Client: The target is large ribosomal subunit protein uL29 from Campylobacterota: MKYTEIKEKSLQELEGLLKEKKLELFGLRMKLKTMQLQDTSAIRKTRKDIARIKTAIAEKRRAG

The starting antibody Fv, numbered sequentially along each chain, is: VH: QVKLVESGGGVVQPGRSLRLSCEASGFTHKSYKMHWVRQAPGKGLEWVAVIDVLFDTEYYADSVKGRFTISRDNSKNTVFMQMDSLRAEDTAVYYCHREEGILGRVFSYWGQGTLVTVSS VL: DIQMTQSPSTLSASVGDRVTITCRASQSIFDALAWYQQKAGKAPKLLIYKATTLDSGVPSRFSGSGSETDFTLTISSLQPDDVATYYCQQYLISMSTFGQGTKVEIK

Here is the predicted structure of the unmutated complex.
């Protein structure tokens, strides 16, 4: 279900989503560095989301 | 014609539980974030929790971690918040706040809120 | 979390005045900032997203400026309908946070 919804997105939408998640990851890393983020699970979860988006982009480019 | 309706608020004693629901209708997009945002009487907006329904990832404010759980119903367009070990400080109007991003455009939708009162 | 500090807490102005509300983030949020209007007894309404972009249907007297850490909401000519509390919100990270609010009144 979750990956199916990602697959429904256009390449342009996926590239936009990737940019947003990369900015979020940067913001989380800054929070860790400056505000002592005590729980790093947000960084791990965001990296996983990025990987799933990158997989979907690669599949769109192969199909296309 | 899109609509968000919160329910499940009420008056409870400290230490008890409540379950809030946010039912969405009229929306066509399947990837969004749903937040719970609360507002204590006479106070400002306070973010409480979020679920990103595309990835099923959730986060909580420190003030509610371990006590509140956000979730969703796969068969309906409904998001829940289970609130355990309620405290007087949790007294507030609770809004569901839906956030969608589409090609740089941001859509922001709010329900009308449901009142939770935690009182002896 | 990323702290959002609004100033002032309360603002009283005359109809037609230019009104300025500021919001400062505790770290860079780039342009991931929204402004909301909340009238008494109602849910918040989106005014501006991406720091400067007006939401559909919002009067052109509202404008947003700033980036990184310092942001401003401006009402070029205050109207009676603008009496409300205004909030900034960062949405850079999913753990999004609000400023404490600015109550705008007509004197």
């Amino acid at each position: 279900m979750k990956y199916t919804e990602i697959k429904e997105k256009s390449l342009q939408e996926l590239e936009g989503l990737l940019k947003e998640k990369k900015l979020e990851l940067f913001g989380l890393r800054m929070k860790l560095k400056t505000m002592q983020l005590q729980d790093t699970s947000a960084i791990r979860k965001t990296r996983k989301d990025i990987a799933r988006i990158k997989t979907a982009i690669a599949e769109k480019r192969r199909a296309g | 014609q899109v609509k968000l309706v919160e329910s499940g608020g009420g008056v409870v004693q400290p230490g008890r539980s409540l379950r809030l629901s946010c039912e969405a209708s009229g929306f066509t997009h399947k990837s969004y974030k749903m937040h719970w945002v609360r507002q204590a009487p006479g106070k400002g907006l306070e973010w409480v929790a979020v679920i990103d329904v595309l990835f099923d990832t959730e986060y909580y404010a420190d003030s509610v971690k371990g006590r509140f759980t956000i979730s969703r119903d796969n068969s309906k367009n409904t998001v829940f918040m289970q609130m355990d070990s309620l405290r007087a400080e949790d007294t507030a109007v609770y809004y569901c706040h839906r956030e969608e991003g589409i090609l740089g455009r941001v859509f922001s939708y709010w329900g009308q809120g449901t009142l939770v009162t935690v009182s002896s | 979390d990323i702290q959002m500090t609004q100033s002032p807490s309360t603002l009283s102005a005359s109809v037609g005045d230019r009104v300025t509300i500021t919001c400062r983030a505790s770290q860079s949020i780039f342009d991931a900032l929204a402004w909301y209007q909340q009238k008494a007894g109602k849910a918040p309404k989106l005014l501006i997203y991406k720091a400067t972009t007006l939401d559909s249907g919002v009067p052109s007297r509202f404008s947003g400026s700033g980036s990184e850490t310092d942001f401003t909401l401006t009402i070029s000519s205050l109207q009676p309908d603008d009496v409300a509390t205004y909030y900034c919100q960062q949405y850079l990270i999913s753990m999004s946070t609000f400023g404490q609010g600015t109550k705008v009144e007509i004197k």

Consultant: All structures and binding effects discussed here are computed predictions, not measurements.

Client: Is L:I93V likely to strengthen binding?

Consultant: No, it probably weakens it. L:I93 in CDR-L3 rests against target E24, G27 and L28. Valine reaches the same residues but is one carbon smaller, so it may cover this stretch of helix less fully.

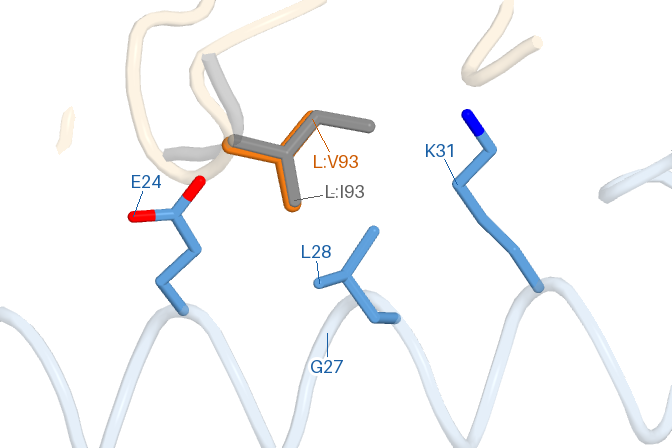
L:I93V with target E24, G27, L28 and K31; close-ups show the old side chain in gray, the new in orange and target residues in blue. Each close-up shows one of several predicted models, with close polar atoms joined by dashes; the text counts only contacts that most of the models share.

Client: What would you expect from H:D52N?

Consultant: Expect much weaker binding. H:D52 in CDR-H2 forms a salt bridge with target K21, and asparagine lacks the necessary charge. That loss may contribute, but the mutant has no reliable modelled placement to inspect.

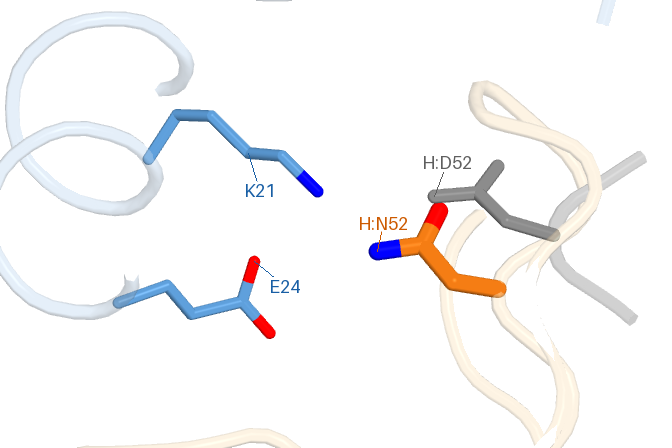
H:D52N with target K21 and E24.

Client: Assess whether L:L92T damages binding.

Consultant: It does; predicted binding suffers badly. L:L92 in CDR-L3 makes hydrophobic contact with target L23. Shorter, more polar threonine may not sustain that contact, though the mutant complex is too uncertain to say.

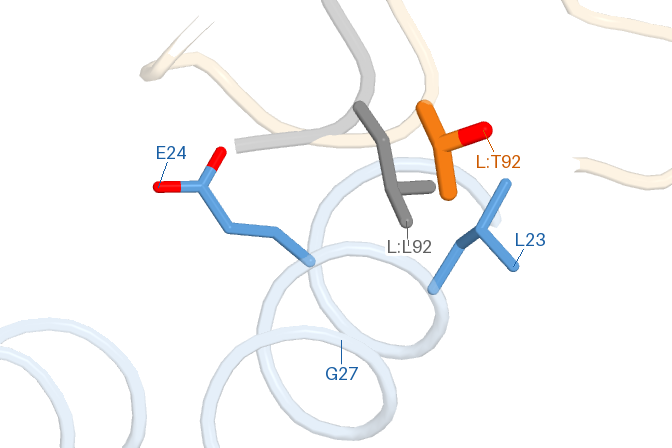
L:L92T with target L23, E24 and G27.

Client: Does binding get worse or better with L:F30M?

Consultant: Worse, most likely. L:F30 in CDR-L1 lies against target L23 and F26, as does methionine. L:Q27 and L:L92 even gain packing with target K31 and G27, respectively. Perhaps a rigid ring suits this hydrophobic patch better than a flexible chain.

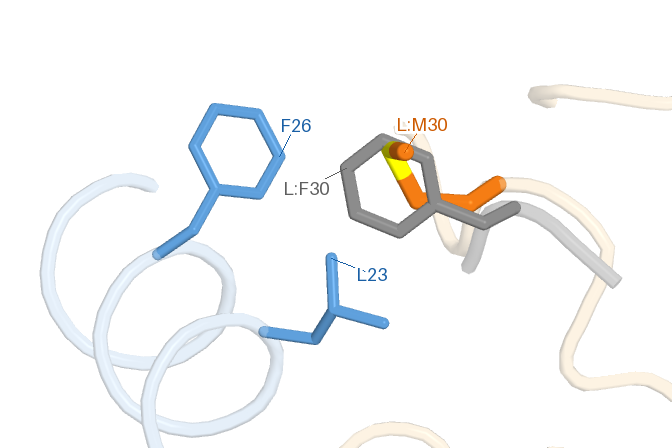
L:F30M with target L23 and F26.

Client: L:I93Y would impair recognition of the target. True?

Consultant: True, the predicted impairment is severe. Isoleucine fits against target E24, G27 and L28, whereas the mutant cannot be placed with confidence. Tyrosine is plausibly too bulky for that space.

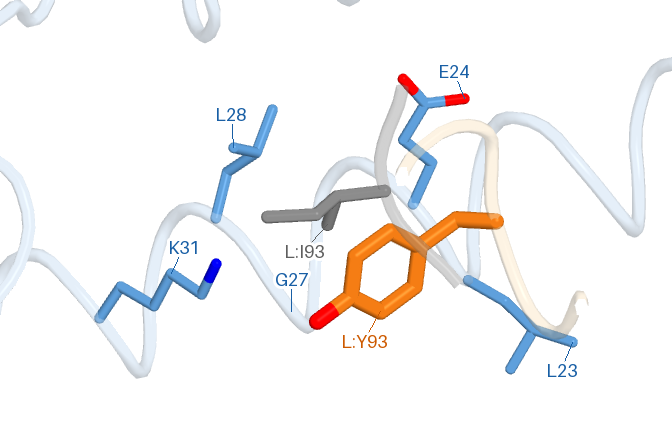
L:I93Y with target L23, E24, G27, L28 and K31.

Client: Is L:Q27L likely to strengthen binding?

Consultant: No, it probably weakens it. L:Q27 in CDR-L1 touches target M30 and hydrogen-bonds to the backbone of target G27 and K31. Leucine packs against target M30 and K31 but cannot make those bonds, which likely explains the cost.

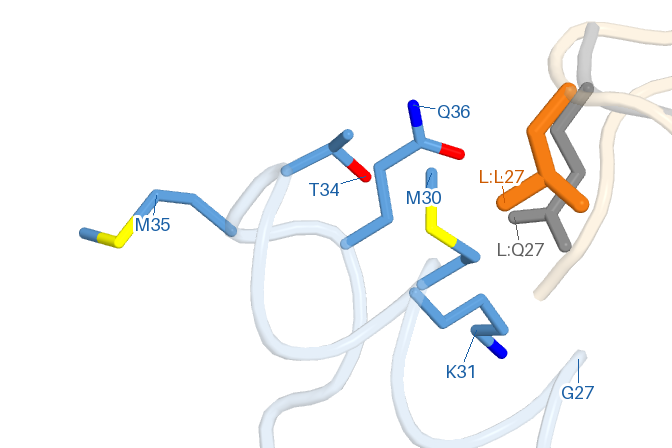
L:Q27L with target residues including G27, M30 and K31.

Client: What would you expect from H:G101R?

Consultant: Expect stronger binding, probably. H:G101 in CDR-H3 has no lasting target contact, while arginine reaches target E20 and forms a salt bridge. Its long, positive side chain appears to recruit an unused acidic partner. This mutant replaces the starting design as the parent.

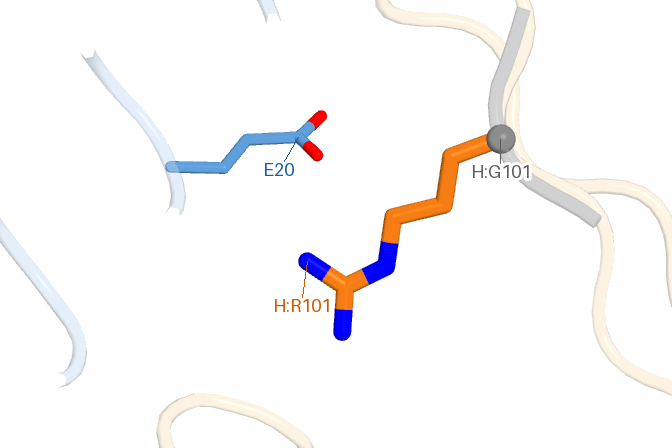
H:G101R with target E20.

Client: Assess whether L:I93L damages this parent's binding.

Consultant: It doesn't; predicted binding is about the same. Leucine keeps the contacts with target E24, G27 and L28, and L:L92 also picks up target E24. Taken with valine and tyrosine, this suggests size matters more here than branching. The parent keeps isoleucine.

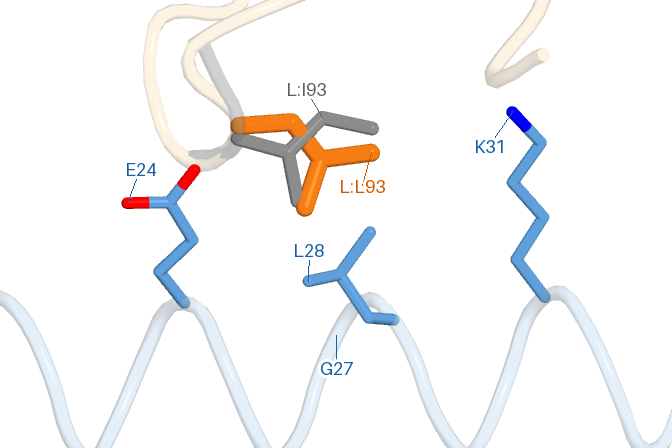
L:I93L with target E24, G27, L28 and K31.

Client: Does binding get worse or better with H:Y59F?

Consultant: Worse, most likely. Either ring at this CDR-H2 position sits against target A42 and K45. Only the hydroxyl is removed, and the contacts do not explain why it matters.

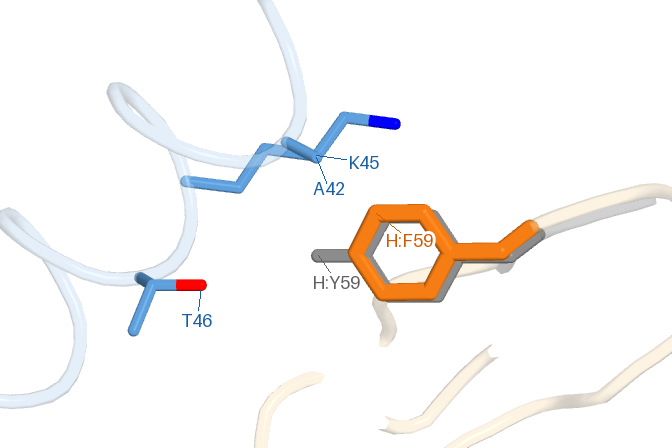
H:Y59F with target A42, K45 and T46.

Client: H:V53P would impair recognition. True?

Consultant: True, according to the prediction. H:V53 in CDR-H2 only grazes target E5, and proline grazes target M1 and E5. Elsewhere, L:Q27 gains packing with target K31, but H:S31 loses its hydrogen bond to target K9. Proline's constrained backbone may disturb the neighbouring loops.

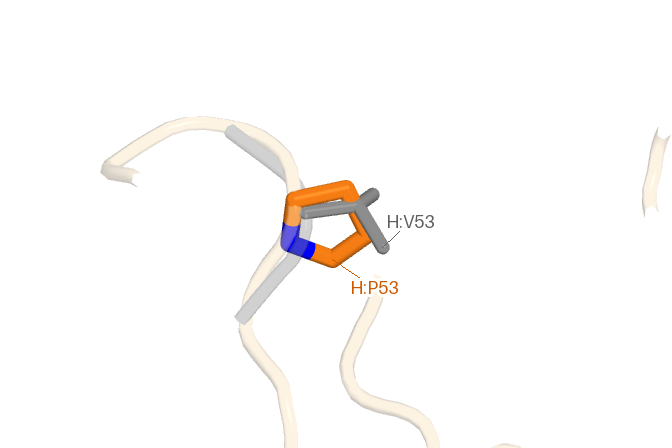
H:V53P, with no target residue near enough to draw.

Client: Is L:Q27E likely to strengthen binding?

Consultant: No, it probably weakens it. Glutamate lies against target K31 but gives up the backbone hydrogen bonds and the contact with target M30. Framework residue L:D1 trades its salt bridge to target K31 for a backbone hydrogen bond, and H:D56 gains a hydrogen bond to the backbone of target M1. Like leucine, glutamate lacks a side-chain hydrogen-bond donor, which may be what this position needs.

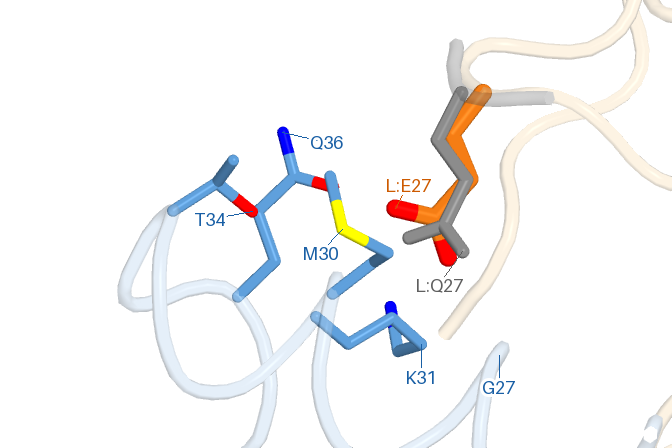
L:Q27E with target residues including G27, M30 and K31.

Client: What would you expect from H:D52S?

Consultant: Expect weaker binding, likely. The salt bridge to target K21 goes, and serine finds no stable contact instead. H:S31 also loses its bond to target K9, and H:R101 its bridge to target E20. Both neutral substitutions point to a need for negative charge, though that does not explain why asparagine costs more.

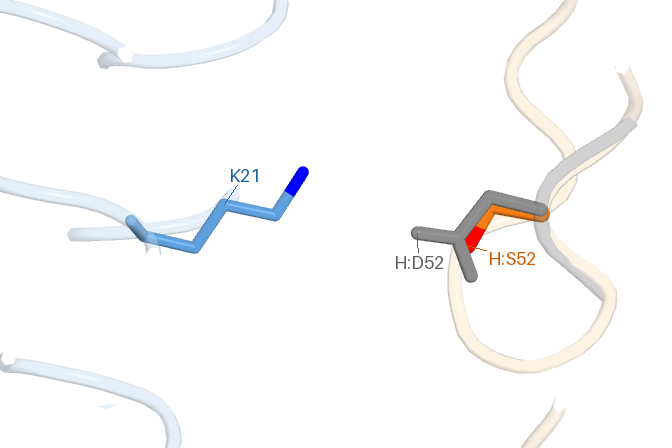
H:D52S with target K21.

Client: Assess whether H:F55H damages binding.

Consultant: It does; modelled binding suffers. H:F55 in CDR-H2 nestles among target I6, L17, K21, D49, R52 and I53. Histidine adds a hydrogen bond to target D49 and touches M1, but loses I6, L17 and R52. H:L54 picks up target L17, while L:Q27 loses its bond to the backbone of target K31. A smaller, polar ring seems a poor exchange for broad hydrophobic packing.

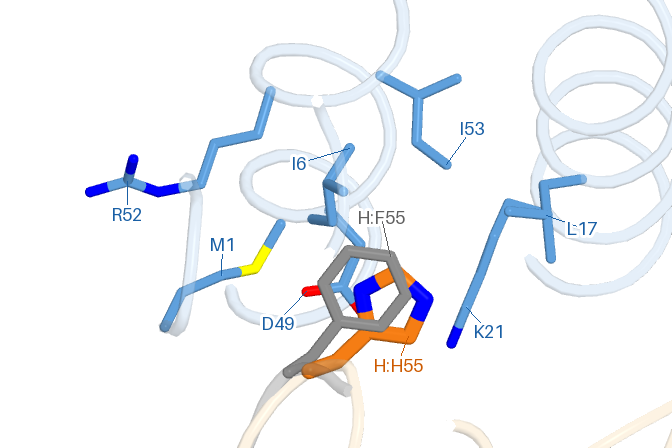
H:F55H with target M1, I6, L17, K21, D49, R52 and I53.

Client: Does binding get worse or better with H:V53I?

Consultant: Most likely neither. Valine merely brushes target E5 and isoleucine makes no persistent contact, so the extra carbon apparently has little to act on. The parent keeps valine.

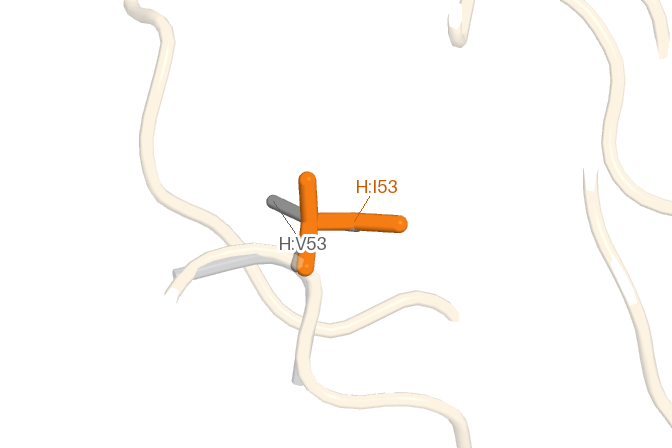
H:V53I, with no target residue near enough to draw.

Client: H:T57D would impair recognition. True?

Consultant: Not true; recognition is predicted to improve. Both residues at this CDR-H2 position pack against target K45. Aspartate may benefit from that lysine's positive charge, but no salt bridge appears and it sits near the negative target D49, so the contacts do not fully explain the gain. This mutant becomes the parent.

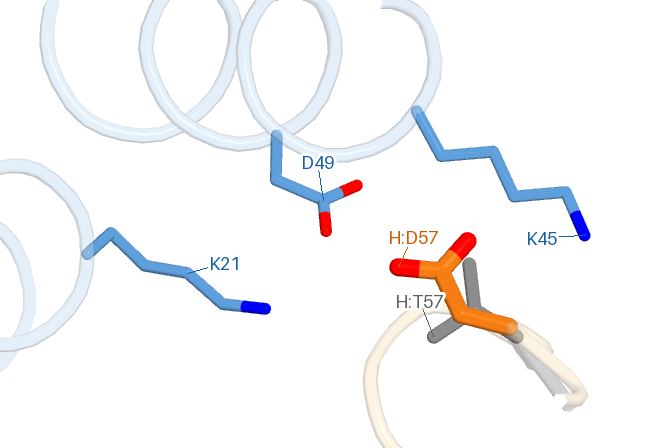
H:T57D with target K21, K45 and D49.

Client: Is H:L54H likely to strengthen binding?

Consultant: No, it probably weakens it. H:L54 in CDR-H2 lies across target E5, I6 and K9. Histidine keeps target K9 and reaches L17 but loses E5 and I6, suggesting that an aliphatic side chain fits this surface better.

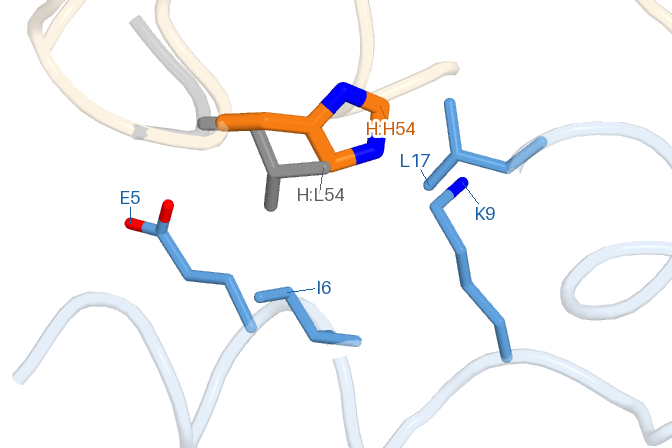
H:L54H with target E5, I6, K9 and L17.

Client: Which design comes out best overall?

Consultant: The one carrying H:G101R and H:T57D, which is predicted to bind far better than the starting design and has a confidently modelled interface: VH: QVKLVESGGGVVQPGRSLRLSCEASGFTHKSYKMHWVRQAPGKGLEWVAVIDVLFDDEYYADSVKGRFTISRDNSKNTVFMQMDSLRAEDTAVYYCHREERILGRVFSYWGQGTLVTVSS VL: DIQMTQSPSTLSASVGDRVTITCRASQSIFDALAWYQQKAGKAPKLLIYKATTLDSGVPSRFSGSGSETDFTLTISSLQPDDVATYYCQQYLISMSTFGQGTKVEIK

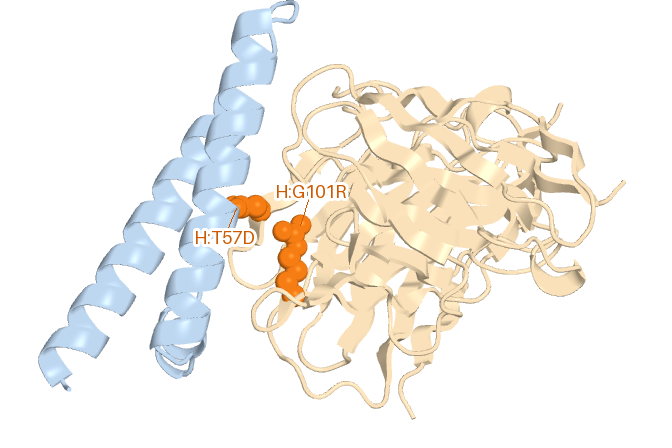
The final complex, with the target in pale blue, the binder in pale orange and the side chains from H:G101R and H:T57D as orange spheres.

Client: What does this target want from a binder?

Consultant: The predictions favor complementary charges around well-fitted hydrophobic contacts. That means aspartate at H:52 for target K21, arginine at H:101 for target E20, and aspartate at H:57 beside target K45.

For packing, they favor aromatic H:F55 among target I6, L17 and I53, aliphatic H:L54 beside it, and H:Y59 with its hydroxyl. On the light chain, they favor L:F30 and L:L92 against target L23, isoleucine or leucine at L:93, and the amide of L:Q27 for bonding to the target backbone.

They argue against neutralizing H:D52, putting polar residues at H:54, H:55 or L:92, shrinking or greatly enlarging L:I93, and placing proline at H:53, even though that position scarcely meets the target.